Designing an antibody against the FtsQ POTRA domain

We begin with an antibody Fv modelled against the POTRA domain of the cell division protein FtsQ from Alcanivorax borkumensis.

Target: YPIRKVGVDGVTDVRRQQQIETALAALVREENYFSVPLEEIYQQSQGLSWVEEVSVRRQWPDTVVLTVEER

Starting design: VH: EVQLQQPGPVLVKPGPSVKISCKASGFTFTDHHMHWVKQSHGKSLEWIGLVIPKTGNTYYNQQFKGKATLTVDTSSSTAYMDLNSLTSEDSAVYYCTRDDHDDGAFDVWGTGTTVTVSS VL: QIVLTQSPALMAASPGEKVTITCSVSSSNVDIDIHWYQQKSETSPKPWIYGTSNLVSGVPVRFSGSGSGTSYSLTISSMEAEDAATYYCQQNNFIPFTFGGGTKLEIK

Every structure and every effect on binding here is a computed prediction, not a measurement. HC and LC mark the antibody's heavy and light chains, each numbered sequentially, and residues without a prefix belong to FtsQ.

At the start, CDR-H3 hydrogen-bonds through its backbone to the target loop at S49 and W50. Salt bridges join HC D102 to R16, HC K54 to E52, and LC D31 and LC D33 to R15. CDR-L3 lies against the helical residues Q19, A23 and Q44.

Round 1. LC D33->S, in CDR-L1, is predicted to be neutral. Serine gives up the salt bridge with R15 and finds no steady partner. That bridge seems dispensable here, perhaps because LC D31 also pairs with R15. The starting design remains the incumbent, our best so far.

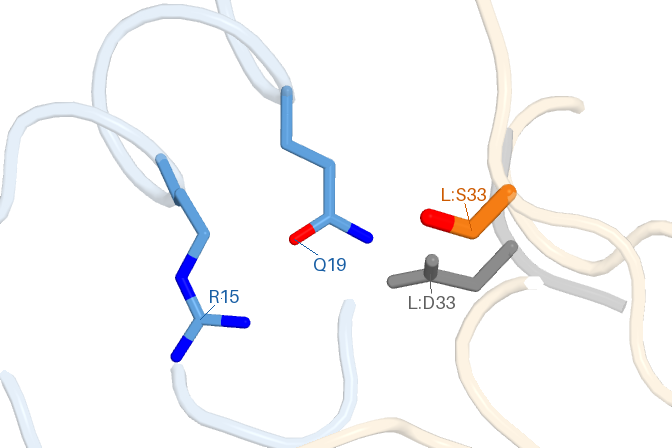
LC D33->S near R15 and Q19, with the old side chain gray, the new one orange and target residues blue. The close-ups each come from a single predicted structure, whose polar contacts are dashed; the text follows the consensus of the predictions, so the two can differ.

Round 2. HC D103->E, in CDR-H3, is expected to hurt. The aspartate only grazes S49, and with glutamate the complex cannot be placed reliably. The charge is the same, so the extra length may disturb the loop, though the contacts cannot tell us.

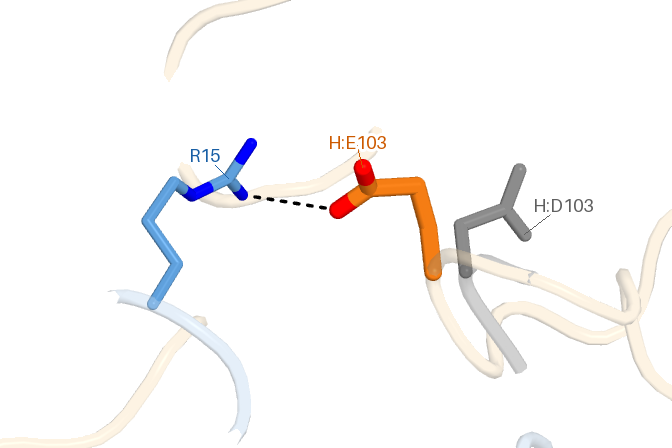
HC D103->E, shown with R15.

Round 3. HC H32->F, in CDR-H1, is predicted to be severely damaging. Histidine just brushes R71, and phenylalanine leaves the binding arrangement uncertain. So faint a contact does not explain the loss; the polar ring may help shape the loop.

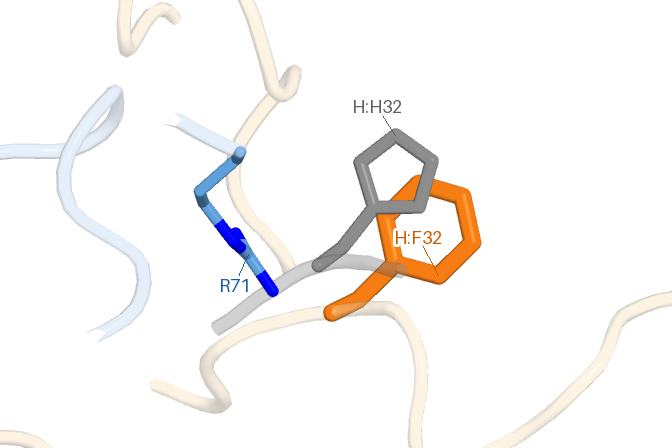
HC H32->F, shown with R71.

Round 4. With HC T55->R, in CDR-H2, predicted affinity rises. Threonine has no lasting target contact, whereas arginine reaches E53 on a strand and forms a salt bridge. A long, positive side chain plausibly suits this acidic patch. LC V30 also settles against Q18 and T22, and this design becomes the incumbent.

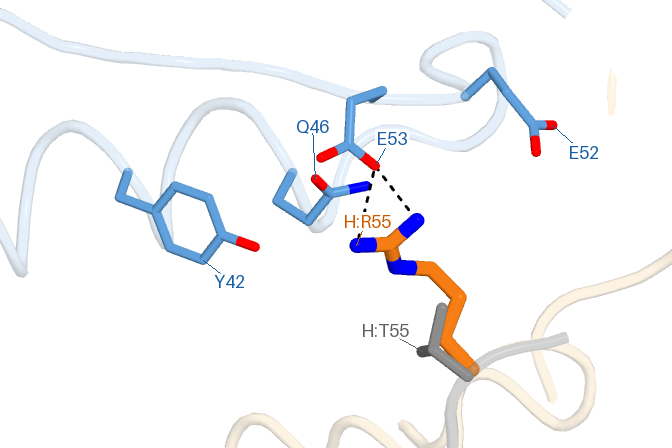
HC T55->R, shown with Y42, Q46, E52 and E53.

Round 5. HC I52->Y in CDR-H2 and HC D100->Y in CDR-H3 come together, and the predicted effect is strongly negative. Beforehand, the isoleucine skims Q46 and the aspartate makes a backbone hydrogen bond to S49. Afterwards, no dependable binding geometry emerges. The bulky rings may crowd the loops, but we cannot blame either alone.

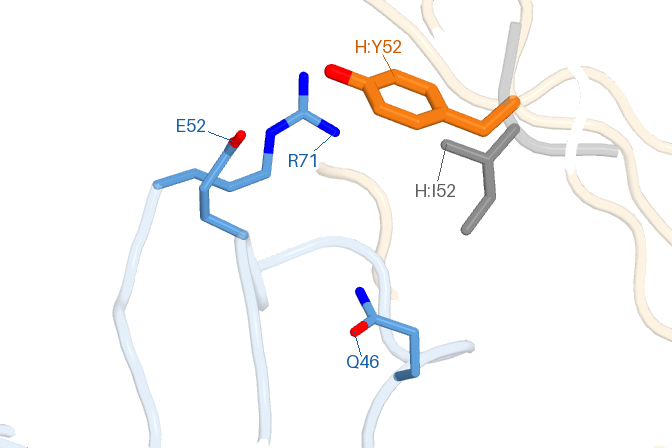
HC I52->Y, with the variant laid onto the earlier design's pose, shown with Q46, E52 and R71.

Round 6. LC F94->Y, in CDR-L3, is predicted to be tolerated, with no clear gain. Phenylalanine rests against T22 and A23, and tyrosine against A23 and Q44. The ring still covers helical surface, while the added hydroxyl finds no hydrogen bond to the target. The incumbent stays.

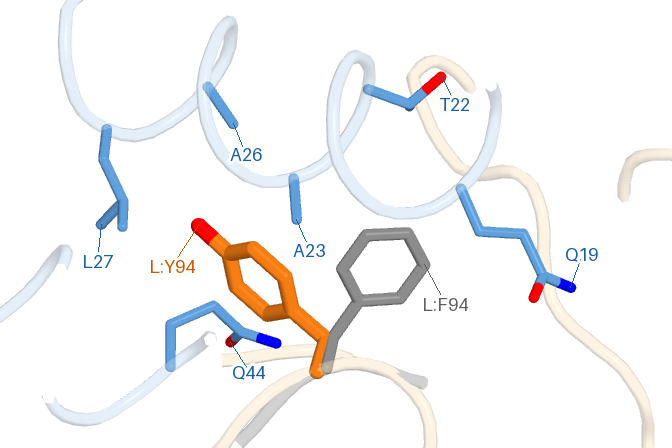
LC F94->Y, shown with Q19, T22, A23, A26, L27 and Q44.

Round 7. LC I95->Y, in CDR-L3, is predicted to be advantageous. Isoleucine touches Q44 and G47 but can hydrogen-bond only through its backbone. Tyrosine lies against Q44 and L48 and bonds to the backbone of Q44, G47 and L48, suggesting that this helix end welcomes a polar group. New hydrogen bonds also link HC H33 to G47, HC N57 to Q43 and HC Y59 to E40. We carry this swap forward.

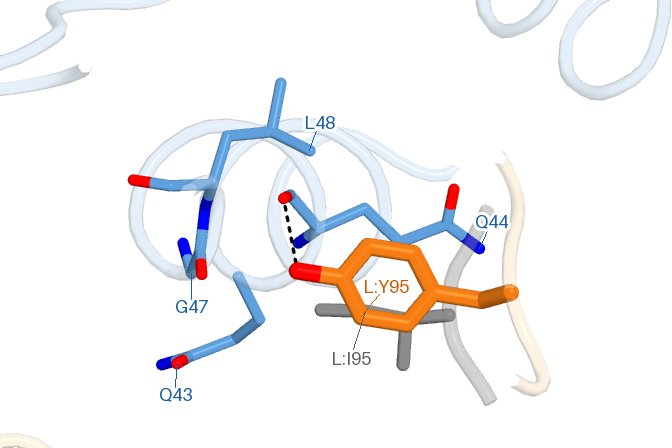
LC I95->Y, shown with Q43, Q44, G47 and L48.

Round 8. For LC F94->I, predicted affinity falls. In the incumbent the ring spans Q19 and T22, but isoleucine reaches only T22. LC N93 gains contacts with both, while HC N57 loses its bond to Q43. A short, branched side chain probably covers this helix less well than a flat ring.

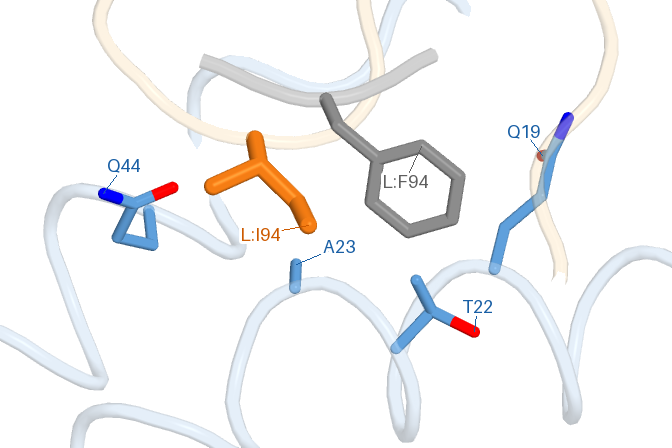
LC F94->I, shown with Q19, T22, A23 and Q44.

Round 9. LC D31->L and LC Y95->Q together are predicted to be highly beneficial. At LC 31, the salt bridge with R15 gives way to leucine nestling along R15, Q18, Q19 and T22, with a backbone hydrogen bond to T22. Even polar side chains have carbon stretches that leucine can cover. At LC 95, glutamine trades tyrosine's bonds for ones to the side chain and backbone of Q43, and holds Q44 by contact and a backbone bond. HC R55 also gains a hydrogen bond to Y42. We cannot divide the credit between the swaps, and both enter the new incumbent.

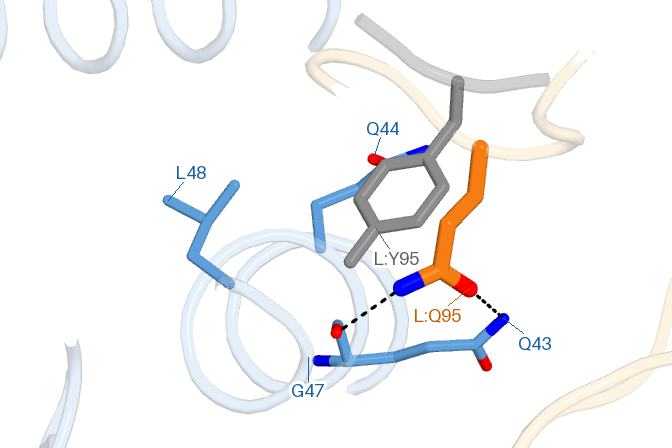
LC Y95->Q, shown with Q43, Q44, G47 and L48.

Round 10. HC D99->L, in CDR-H3, is predicted to be deleterious. Both residues touch S49, but the backbone bond between HC H101 and W50 disappears, as does the bond from HC H33 to G47. The aspartate may be holding its neighbours in position.

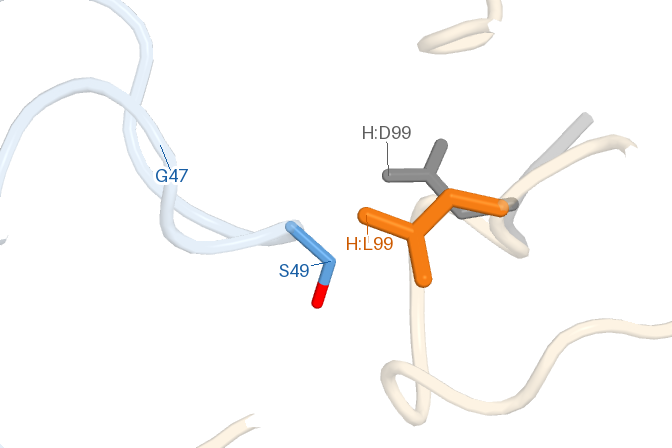
HC D99->L, shown with G47 and S49.

Round 11. Pairing HC H101->Q with LC D33->L is expected to hurt. Glutamine keeps histidine's backbone bond with W50 and adds one to S49. Leucine merely leans on R15, where aspartate had a salt bridge along with a hydrogen bond to Q19. Backbone bonds from HC D102 to R16 and LC I32 to R15 also go. Those polar losses may matter, but serine was tolerated at LC 33 earlier, and neither swap is isolated here.

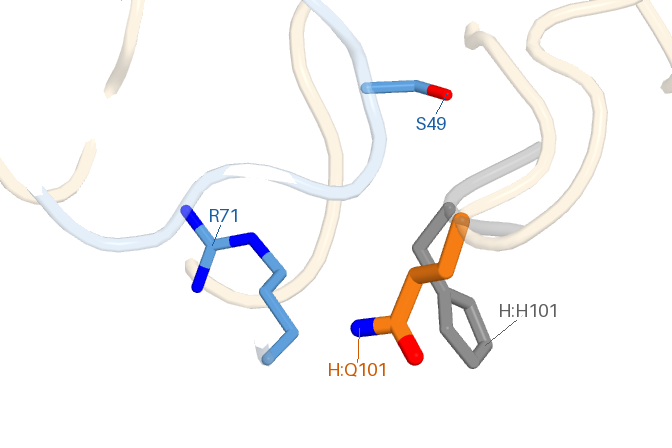
HC H101->Q, shown with S49 and R71.

Round 12. The predicted effect of LC F94->L is negative. Phenylalanine now touches A23, L27 and Q44; leucine keeps A23 and L27 but lets go of Q44. With tyrosine tolerated and both aliphatic replacements worse, the position appears to prefer an aromatic ring.

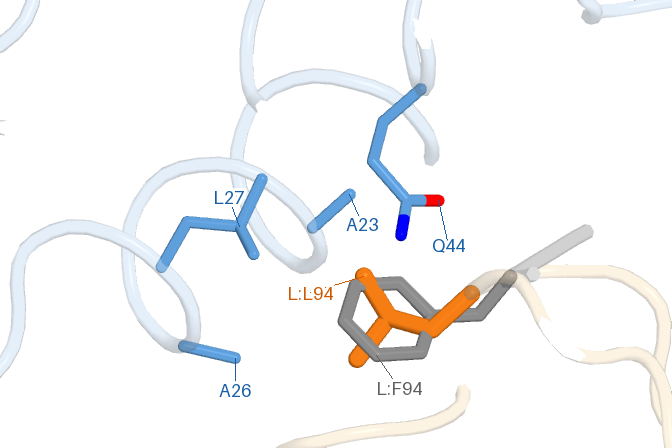
LC F94->L, shown with A23, A26, L27 and Q44.

Round 13. HC D99->M is predicted to be damaging. Methionine preserves the contact with S49, yet HC H101 again loses its backbone bond with W50, this time gaining contact with R71. The echo of leucine suggests that a larger, hydrophobic residue here unsettles CDR-H3.

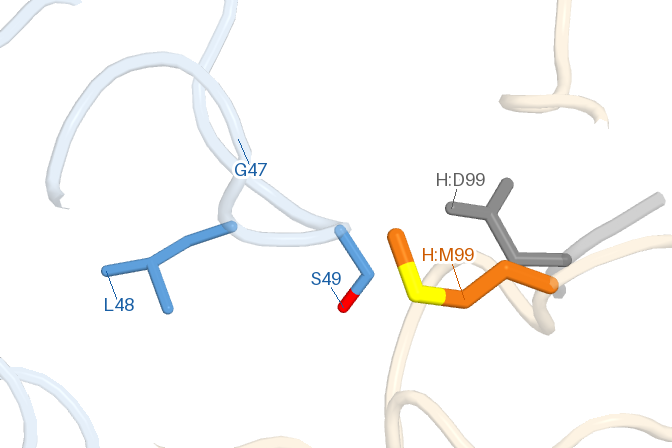
HC D99->M, shown with G47, L48 and S49.

Round 14. LC N93->Y, in CDR-L3, leaves predicted affinity about level. Asparagine hydrogen-bonds to Q19, whereas tyrosine rests against it. One interaction seems to offset the other, and we keep the incumbent.

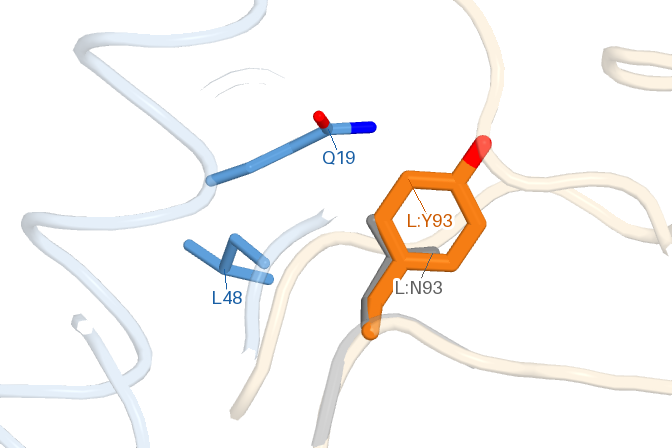
LC N93->Y, shown with Q19 and L48.

Round 15. With HC Y59->L in CDR-H2 and LC V30->P in CDR-L1, predicted affinity falls sharply. Leucine retains tyrosine's contacts with Q43 and Q46 but misses G47. Proline gives up valine's contact with A23 and only grazes T22. HC R55 also loses Y42 and Q46, and HC H33 loses its bond to G47. A smaller side chain and a more constrained loop could each contribute.

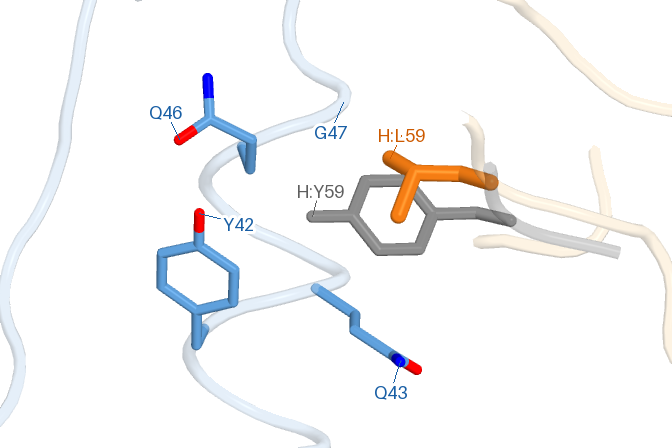
HC Y59->L, shown with Y42, Q43, Q46 and G47.

The best design overall is therefore the one from round 9, carrying HC T55->R, LC D31->L and LC I95->Q, the last by way of tyrosine. Its interface is modelled with confidence, and it is predicted to bind far better than the start.

Final design: VH: EVQLQQPGPVLVKPGPSVKISCKASGFTFTDHHMHWVKQSHGKSLEWIGLVIPKRGNTYYNQQFKGKATLTVDTSSSTAYMDLNSLTSEDSAVYYCTRDDHDDGAFDVWGTGTTVTVSS VL: QIVLTQSPALMAASPGEKVTITCSVSSSNVLIDIHWYQQKSETSPKPWIYGTSNLVSGVPVRFSGSGSGTSYSLTISSMEAEDAATYYCQQNNFQPFTFGGGTKLEIK

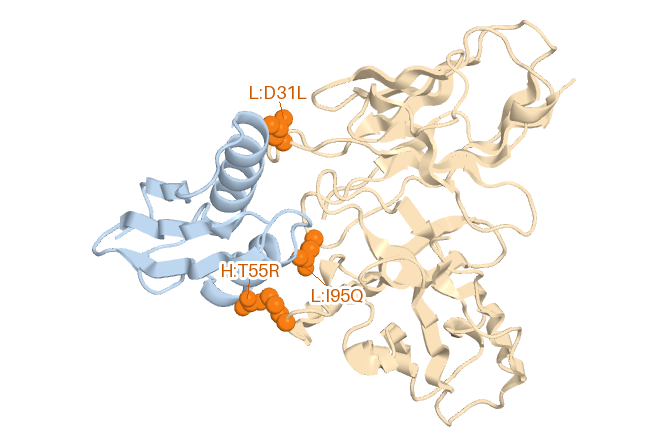
The whole final complex, with the target pale blue, the binder pale orange and side chains that differ from the start as orange spheres.

So what does this target want? The predictions favor a CDR-H3 whose backbone meets S49 and W50, supported by aspartate at HC 99, with HC D102 and HC K54 pairing with R16 and E52. They favor arginine at HC 55, which first reaches E53 and ends up at Y42 and Q46, alongside HC Y59 over Q43, Q46 and G47. On the light chain, they favor an aromatic ring at LC 94 and a hydrogen-bonding side chain at LC 95, best as glutamine combined with leucine at LC 31 against the helix from R15 to T22. LC 93 accepts tyrosine, and LC 33 accepts serine, at least while LC D31 is present.

The predictions argue against leucine or methionine at HC 99, isoleucine or leucine at LC 94, and the paired swaps at HC 52 and HC 100, HC 101 and LC 33, and HC 59 and LC 30. They also disfavor HC H32->F and HC D103->E, so even modest changes to residues that scarcely meet the target call for care.